User: A tryptophan sits on one helix of my target, a DUF2007 domain-containing protein from Stanieria. How does the starting minibinder meet it?

Target: MSWITVRMTKARWEAELMQQILAAYDIPSRVIDIGVGIYFGQGSQAALQVHTKNQWTALLLLSSPEDH

Starting binder: DNEARSTKYLIKLLKKLVRHLVKKKKFSGKEKKRIRNIKKNARDLIEYIRTFADELGEEAEEFIEEVEELIEILEELLA

Structure prediction before any mutation:
């Protein structure tokens, strides 16, 4: 079982909001802070990760939330 | 612009999430904690919009109003 990044965000709260969508559809996910210790500003990019078996479902859920 | 596109995307995600929650009508303690977390992230989105208001222009206030309406719905679900 391995984790794969499905979104990179410029702030943790953005990834957390995306995680809430995945959680609503019972997709396990994690948010990893990237750039902890970057000197200026809020600093941290974040990665939203899911298990590889859920990659395509997560990408679908996170794509355009409504019709195109 | 990147900020406007990002904001529109996040508002659409939030709308999808709120619409999903409204259909359920009843929530467990865990689900209520999730709704509180969603409210927190919606407030983070408002702060983002205010931070980039100059770049977002007139749309900034419209975006904030949309998010505030979604927060009101979330609060009603918790009541």
């Amino acid at each position: 079982m391995s984790w794969i990044t499905v979104r990179m965000t410029k702030a943790r709260w953005e990834a957390e909001l995306m995680q809430q969508i995945l959680a609503a559809y019972d997709i396990p996910s994690r948010v990893i802070d990237i750039g902890v210790g970057i000197y200026f500003g809020q600093g941290s990019q974040a990665a939203l990760q899911v298990h590889t078996k859920n990659q395509w479902t997560a990408l679908l859920l996170l794509s355009s939330p409504e019709d195109h | 612009d990147n900020e406007a596109r990002s904001t529109k995307y996040l508002i659409k995600l939030l709308k999808k999430l709120v619409r999903h929650l409204v259909k359920k009508k009843k929530f467990s303690g865990k689900e209520k904690k999730r709704i509180r977390n969603i409210k927190k992230n919606a407030r983070d989105l408002i702060e983002y919009i205010r931070t980039f208001a100059d770049e977002l222009g007139e749309e900034a206030e419209e975006f904030i109003e949309e998010v505030e309406e979604l927060i009101e719905i979330l609060e009603e679900l918790l009541a």

Reply: Every structure and outcome here is inferred from computed predictions, not measured. Target Trp13 is surrounded by Leu10 from the binder's first helix and Asp44, Leu45 and Tyr48 from its second. The first helix also reaches target Met18, Ile21 and the stretch from Leu61 to Pro65. Each round is compared with the parent sequence, meaning the best design so far.

User: Is the Leu45Phe variant a stronger or weaker binder than the parent sequence?

Reply: Much weaker, by prediction. Binder Leu45 rests against target Trp13, and with phenylalanine there the binder has no reliable placement. The larger, rigid ring may not fit the space beside the tryptophan. Leucine stays.

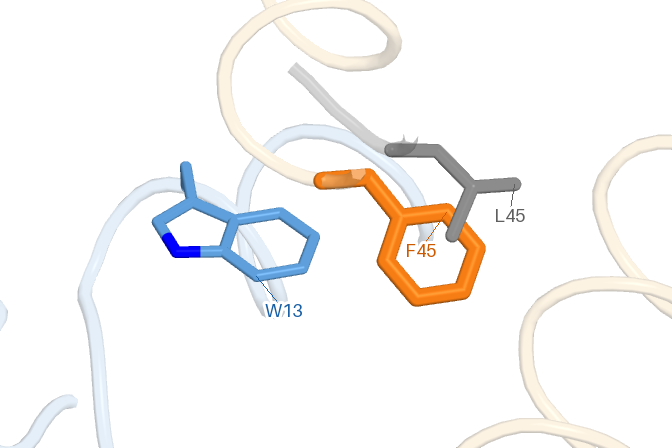
Leu45Phe beside target Trp13, with the old side chain in gray, the new one in orange and the target in blue. These views use one predicted model apiece and draw its polar contacts as dashes; the description keeps to bonds found in a majority of the models.

User: What is the expected binding outcome of Leu14Phe with Leu45Trp?

Reply: Probably greatly diminished binding. Binder Leu14, on the first helix, only grazes target Leu17, while Leu45 meets target Trp13. With both enlarged, no convincing complex forms. Crowding is plausible again, though this round cannot separate the two substitutions, and neither is kept.

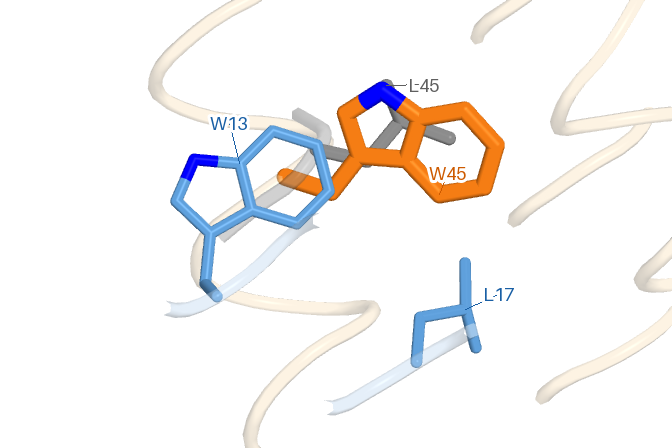
Leu45Trp with target Trp13 and Leu17.

User: Should I expect Leu14Ile alone to boost binding?

Reply: No, expect a steep decline. The binding arrangement becomes uncertain, which Leu14's faint contact with target Leu17 does not explain. Isoleucine is the same size but branches closer to the backbone, so it may disturb the binder's own helix packing. The parent sequence stands.

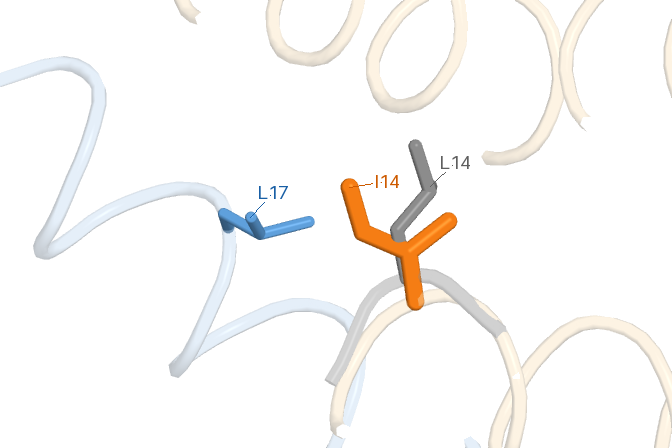
Leu14Ile near target Leu17.

User: Give a verdict on Ser6Gly, Tyr9Glu, Lys16Asn and Leu17Glu together: tighter, looser, or same binding?

Reply: Far looser in the prediction, with no settled position on the target. On the parent's first helix, Tyr9 lies against target Met18 and Leu62 and hydrogen-bonds to the Leu62 backbone. Binder Lys16 bonds to the target's Leu61 backbone, binder Leu17 touches target Gln20 and Ile21, and Ser6 has no lasting contact. Placing charges against greasy side chains could be costly, but no single substitution can be blamed. All are dropped.

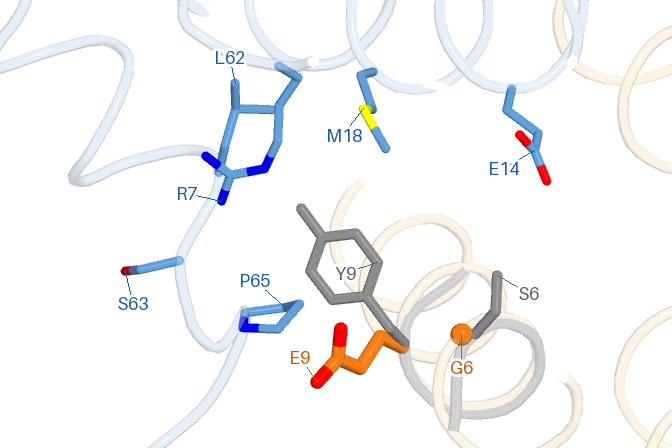
Tyr9Glu and Ser6Gly overlaid on the parent's pose, with target Arg7, Glu14, Met18, Leu62, Ser63 and Pro65.

User: Does Arg34Trp with Asn41Ile make a stronger or weaker binder?

Reply: A much weaker one is predicted, so the pair is discarded. On the binder's second helix, Arg34 leans on target Ala23, while Asn41 hydrogen-bonds to target Glu16 and touches target Leu17. Isoleucine cannot make that bond and tryptophan adds bulk, but without a dependable bound structure the cause stays open.

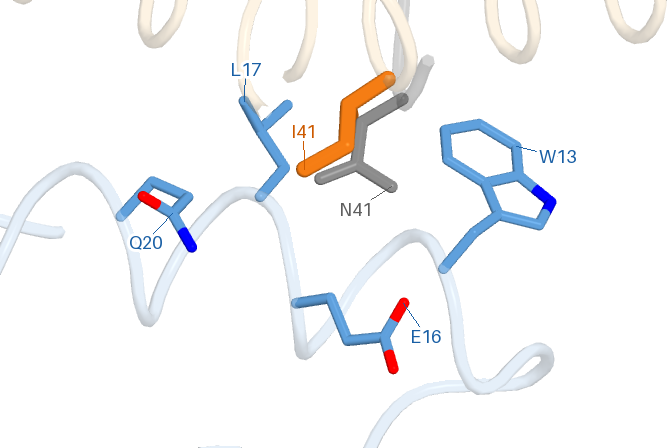
Asn41Ile among target Trp13, Glu16, Leu17 and Gln20.

User: What outcome is expected from Leu10Tyr with Glu65Lys?

Reply: Probably greatly improved binding. Binder Leu10 touches only target Trp13. Tyrosine keeps that contact, extends across target Glu14, Leu17 and Met18, and hydrogen-bonds to Glu14. A ring tipped with a hydroxyl suits this greasy patch with an acidic edge. Binder His20 also picks up target Ala24.

Position 65, on the third helix, has no steady contact before or after, so the tyrosine is the likelier cause, though it is not tested alone. Both substitutions enter the parent sequence.

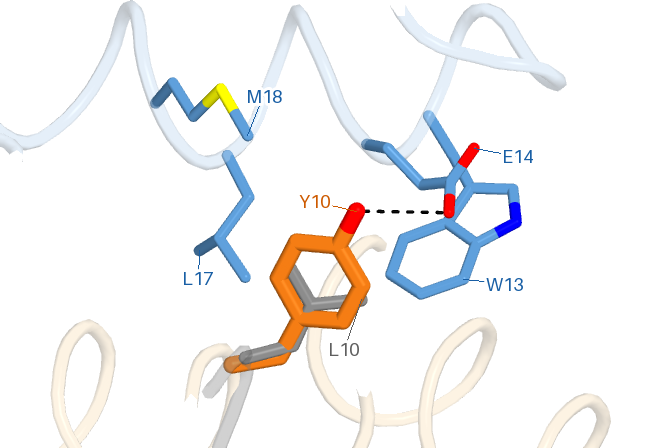
Leu10Tyr with target Trp13, Glu14, Leu17 and Met18.

User: Should I expect Arg34Ser with Leu45Asp to boost binding?

Reply: No, expect a large decline. The parent's contacts at these positions, with target Ala23 and Trp13, give way to an ill-defined complex. Aspartate is short and charged, plausibly a poor replacement for leucine against an aromatic ring, although the serine may contribute. Neither carries forward.

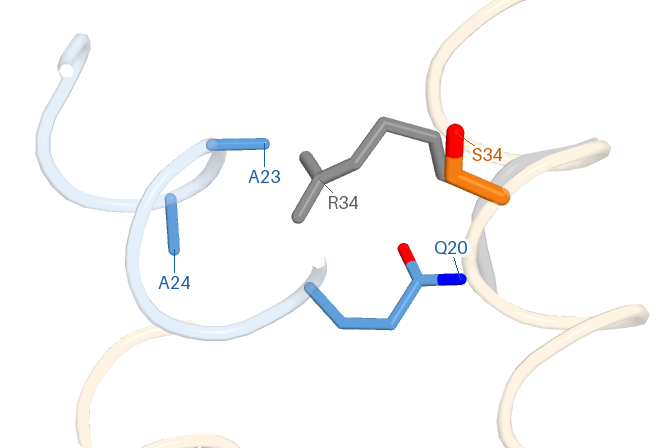
Arg34Ser overlaid on the parent's pose, with target Gln20, Ala23 and Ala24.

User: Your verdict on Lys12Tyr: tighter, looser, or the same?

Reply: Tighter, as modelled. Lys12 on the binder's first helix touches Pro65 in a target loop, and tyrosine covers both Pro65 and its neighbour Ser64. Aromatic rings often stack well on proline, which may account for the gain. Tyr12 joins the parent sequence.

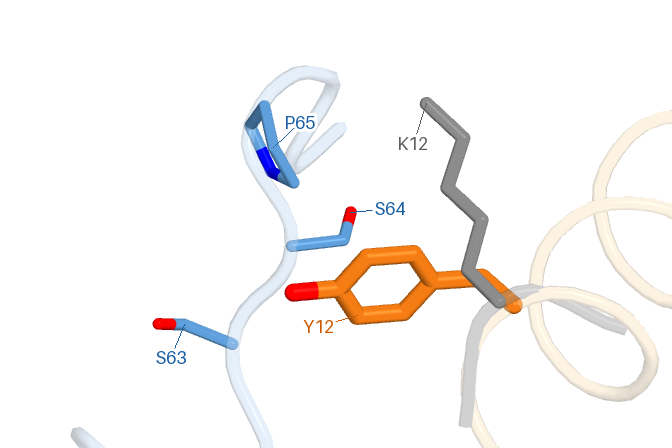
Lys12Tyr beside target Ser63, Ser64 and Pro65.

User: Is the Lys33Arg variant stronger or weaker than the parent sequence?

Reply: Neither, it is predicted to be about on par. This second-helix position keeps its positive charge and has no regular partner on the target with either side chain. Lys33 is retained.

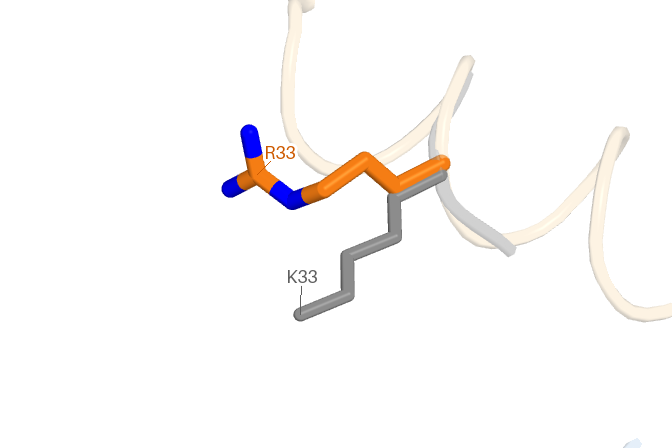
Lys33Arg, with no target residue close enough to be drawn.

User: What is the expected binding outcome of Leu13Gln?

Reply: Probably sharply diminished binding. Binder Leu13, on the first helix, nestles against target Met18 and Ile21. Glutamine keeps Ile21 and adds hydrogen bonds to the backbone of target Leu62 and Ser63, but gives up Met18, which binder Tyr10 contacts in this variant. The new bonds apparently do not repay the cost of putting a polar group in a hydrophobic spot. Leucine stays.

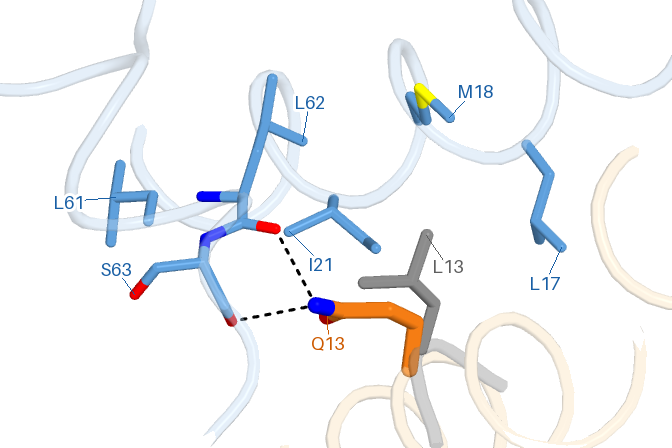
Leu13Gln with target Leu17, Met18, Ile21, Leu61, Leu62 and Ser63.

User: Should I expect a boost from Tyr10Trp, Tyr12Leu, Arg34Asp and Tyr48Phe together?

Reply: No, expect a decline. Binder Trp10 touches target Trp13, Glu14 and Met18, but lacks the tyrosine's bond to Glu14 and its contact with target Leu17. Leu12 holds target Pro65 but loses Ser64, Asp34 leaves target Ala23 and merely brushes Gln20, and Phe48 still meets target Trp13.

Elsewhere, binder Asn41 gains target Trp13, while binder Tyr9 loses target Met18 and binder Lys40 loses a salt bridge to target Glu16. Several losses may add up, and the set is rejected.

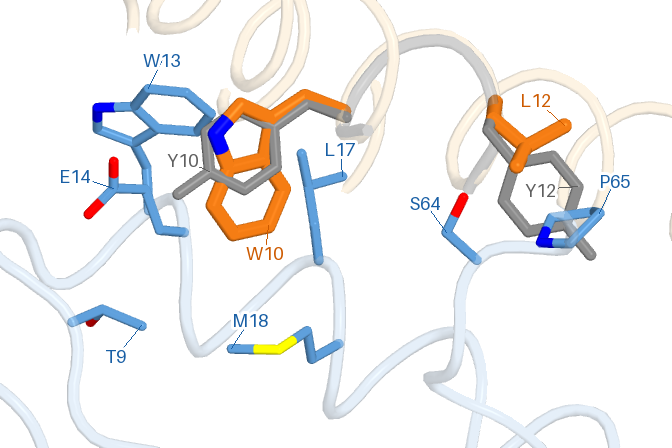
Tyr10Trp and Tyr12Leu with target Trp13, Glu14, Leu17, Met18, Ser64 and Pro65.

User: Give a verdict on Leu14Pro with Asn37Gln: tighter, looser, or same binding?

Reply: Far looser, the prediction says, with no trustworthy docking position. Binder Leu14 and Asn37 only skim target Leu17 and Gln20, respectively, so lost contacts explain little. Proline tends to break helices, and every replacement of Leu14 so far is consistent with a structural role for it, though Gln37 is not cleared. The parent sequence is unchanged.

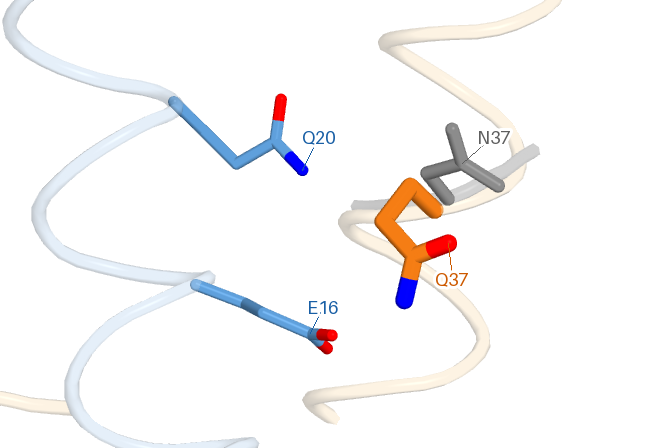
Asn37Gln overlaid on the parent's pose, with target Glu16 and Gln20.

User: Is a variant with Glu3Pro, Leu21Tyr, Asn41Leu and Glu59Lys stronger or weaker?

Reply: Stronger, by prediction. On the binder's first helix, Tyr21 reaches target Ala24, where leucine has no steady contact. On the second, Leu41 gives up the hydrogen bond to target Glu16 but still lies against Glu16 and Leu17 and adds Trp13. Binder Leu13 gains target Leu17 and Arg34 bonds to the target's Ala23 backbone, although the Lys40 salt bridge goes.

Positions 3 and 59 stay out of the interface. Broader hydrophobic packing may outweigh the polar losses, but the credit belongs to the group, and all four enter the parent sequence.

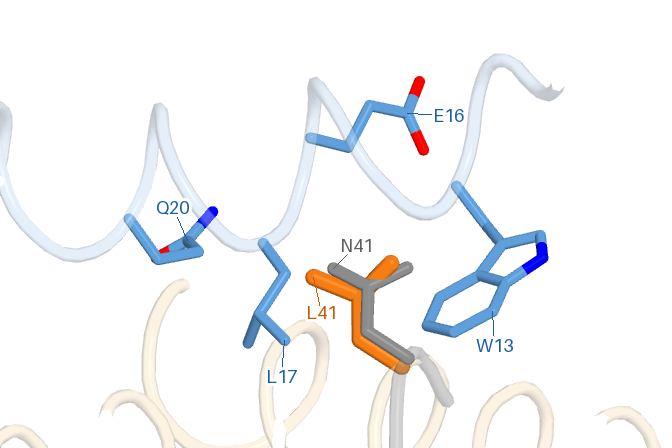
Asn41Leu among target Trp13, Glu16, Leu17 and Gln20.

User: What outcome is expected from Arg34Asn?

Reply: Probably unchanged binding. The binder loses its packing and backbone hydrogen bond at target Ala23, and the shorter asparagine settles against target Gln20. That suggests arginine is dispensable in this background, but with no gain, Arg34 remains.

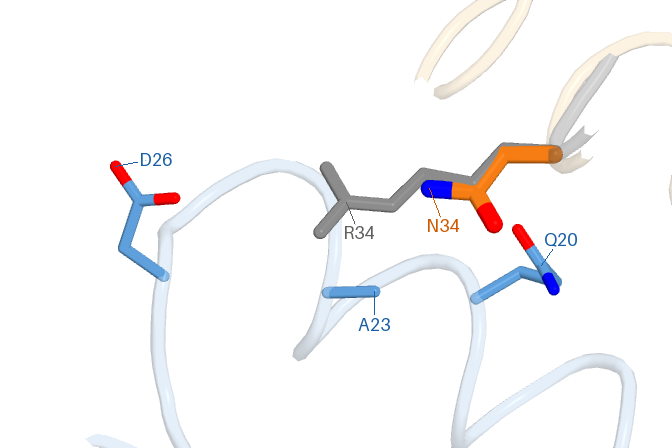
Arg34Asn with target Gln20, Ala23 and Asp26.

User: Should I expect Arg5Ala to boost binding?

Reply: No, expect no change. Near the start of the binder's first helix, neither arginine nor alanine engages the target consistently, so there seems little to gain or lose. The parent sequence keeps Arg5.

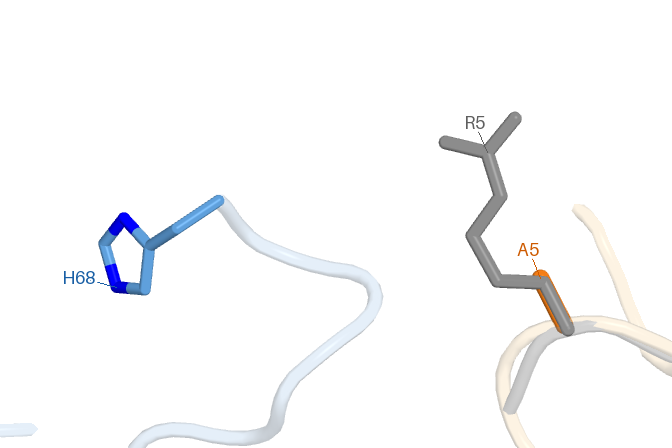
Arg5Ala with target His68.

User: And Ser6Asp with Lys24Ile: tighter, looser, or the same?

Reply: About the same, as computed. Binder position 6 lies in the first helix and position 24 in a loop, and neither holds on to the target before or after. These substitutions are not adopted.

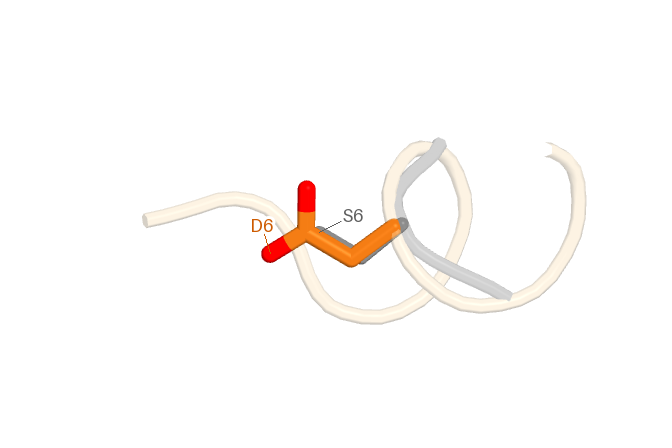
Ser6Asp, with no target residue near enough to be drawn.

User: Which design comes out best overall?

Reply: The one carrying Glu3Pro, Leu10Tyr, Lys12Tyr, Leu21Tyr, Asn41Leu, Glu59Lys and Glu65Lys. It is predicted to bind far better than the start, with a confidently modelled interface.

Final binder: DNPARSTKYYIYLLKKLVRHYVKKKKFSGKEKKRIRNIKKLARDLIEYIRTFADELGEKAEEFIKEVEELIEILEELLA

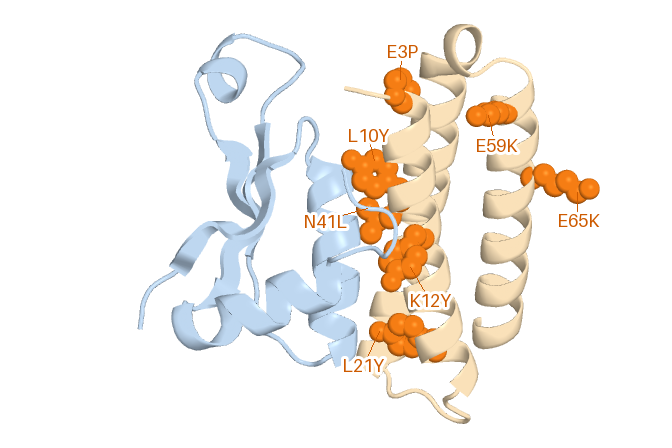
The whole final complex, with the target in pale blue, the binder in pale orange and side chains that differ from the start as orange spheres.

User: What does this target want from a binder?

Reply: The predictions favor close hydrophobic packing along target Trp13, Leu17, Met18 and Ile21. Binder Tyr10, Leu41, Asp44, Leu45 and Tyr48 surround the tryptophan, while binder leucines 13 and 17 cover target Ile21. They also favor tyrosines around that core: Tyr10 bonding to target Glu14, Tyr9 to the target's Leu62 backbone, Tyr12 lying on target Ser64 and Pro65, and Tyr21 reaching target Ala24. Among the gains, only Tyr12 is established on its own. Binder Lys16 and His20 add hydrogen bonds to the target backbone, and position 34 accepts asparagine as well as arginine.

The predictions argue against polar glutamine at binder position 13, against aromatic bulk and possibly charge at 45, and against replacing Leu14, even though it scarcely meets the target. Substitutions confined to the non-contacting positions 5, 6, 24 and 33 offer no expected benefit.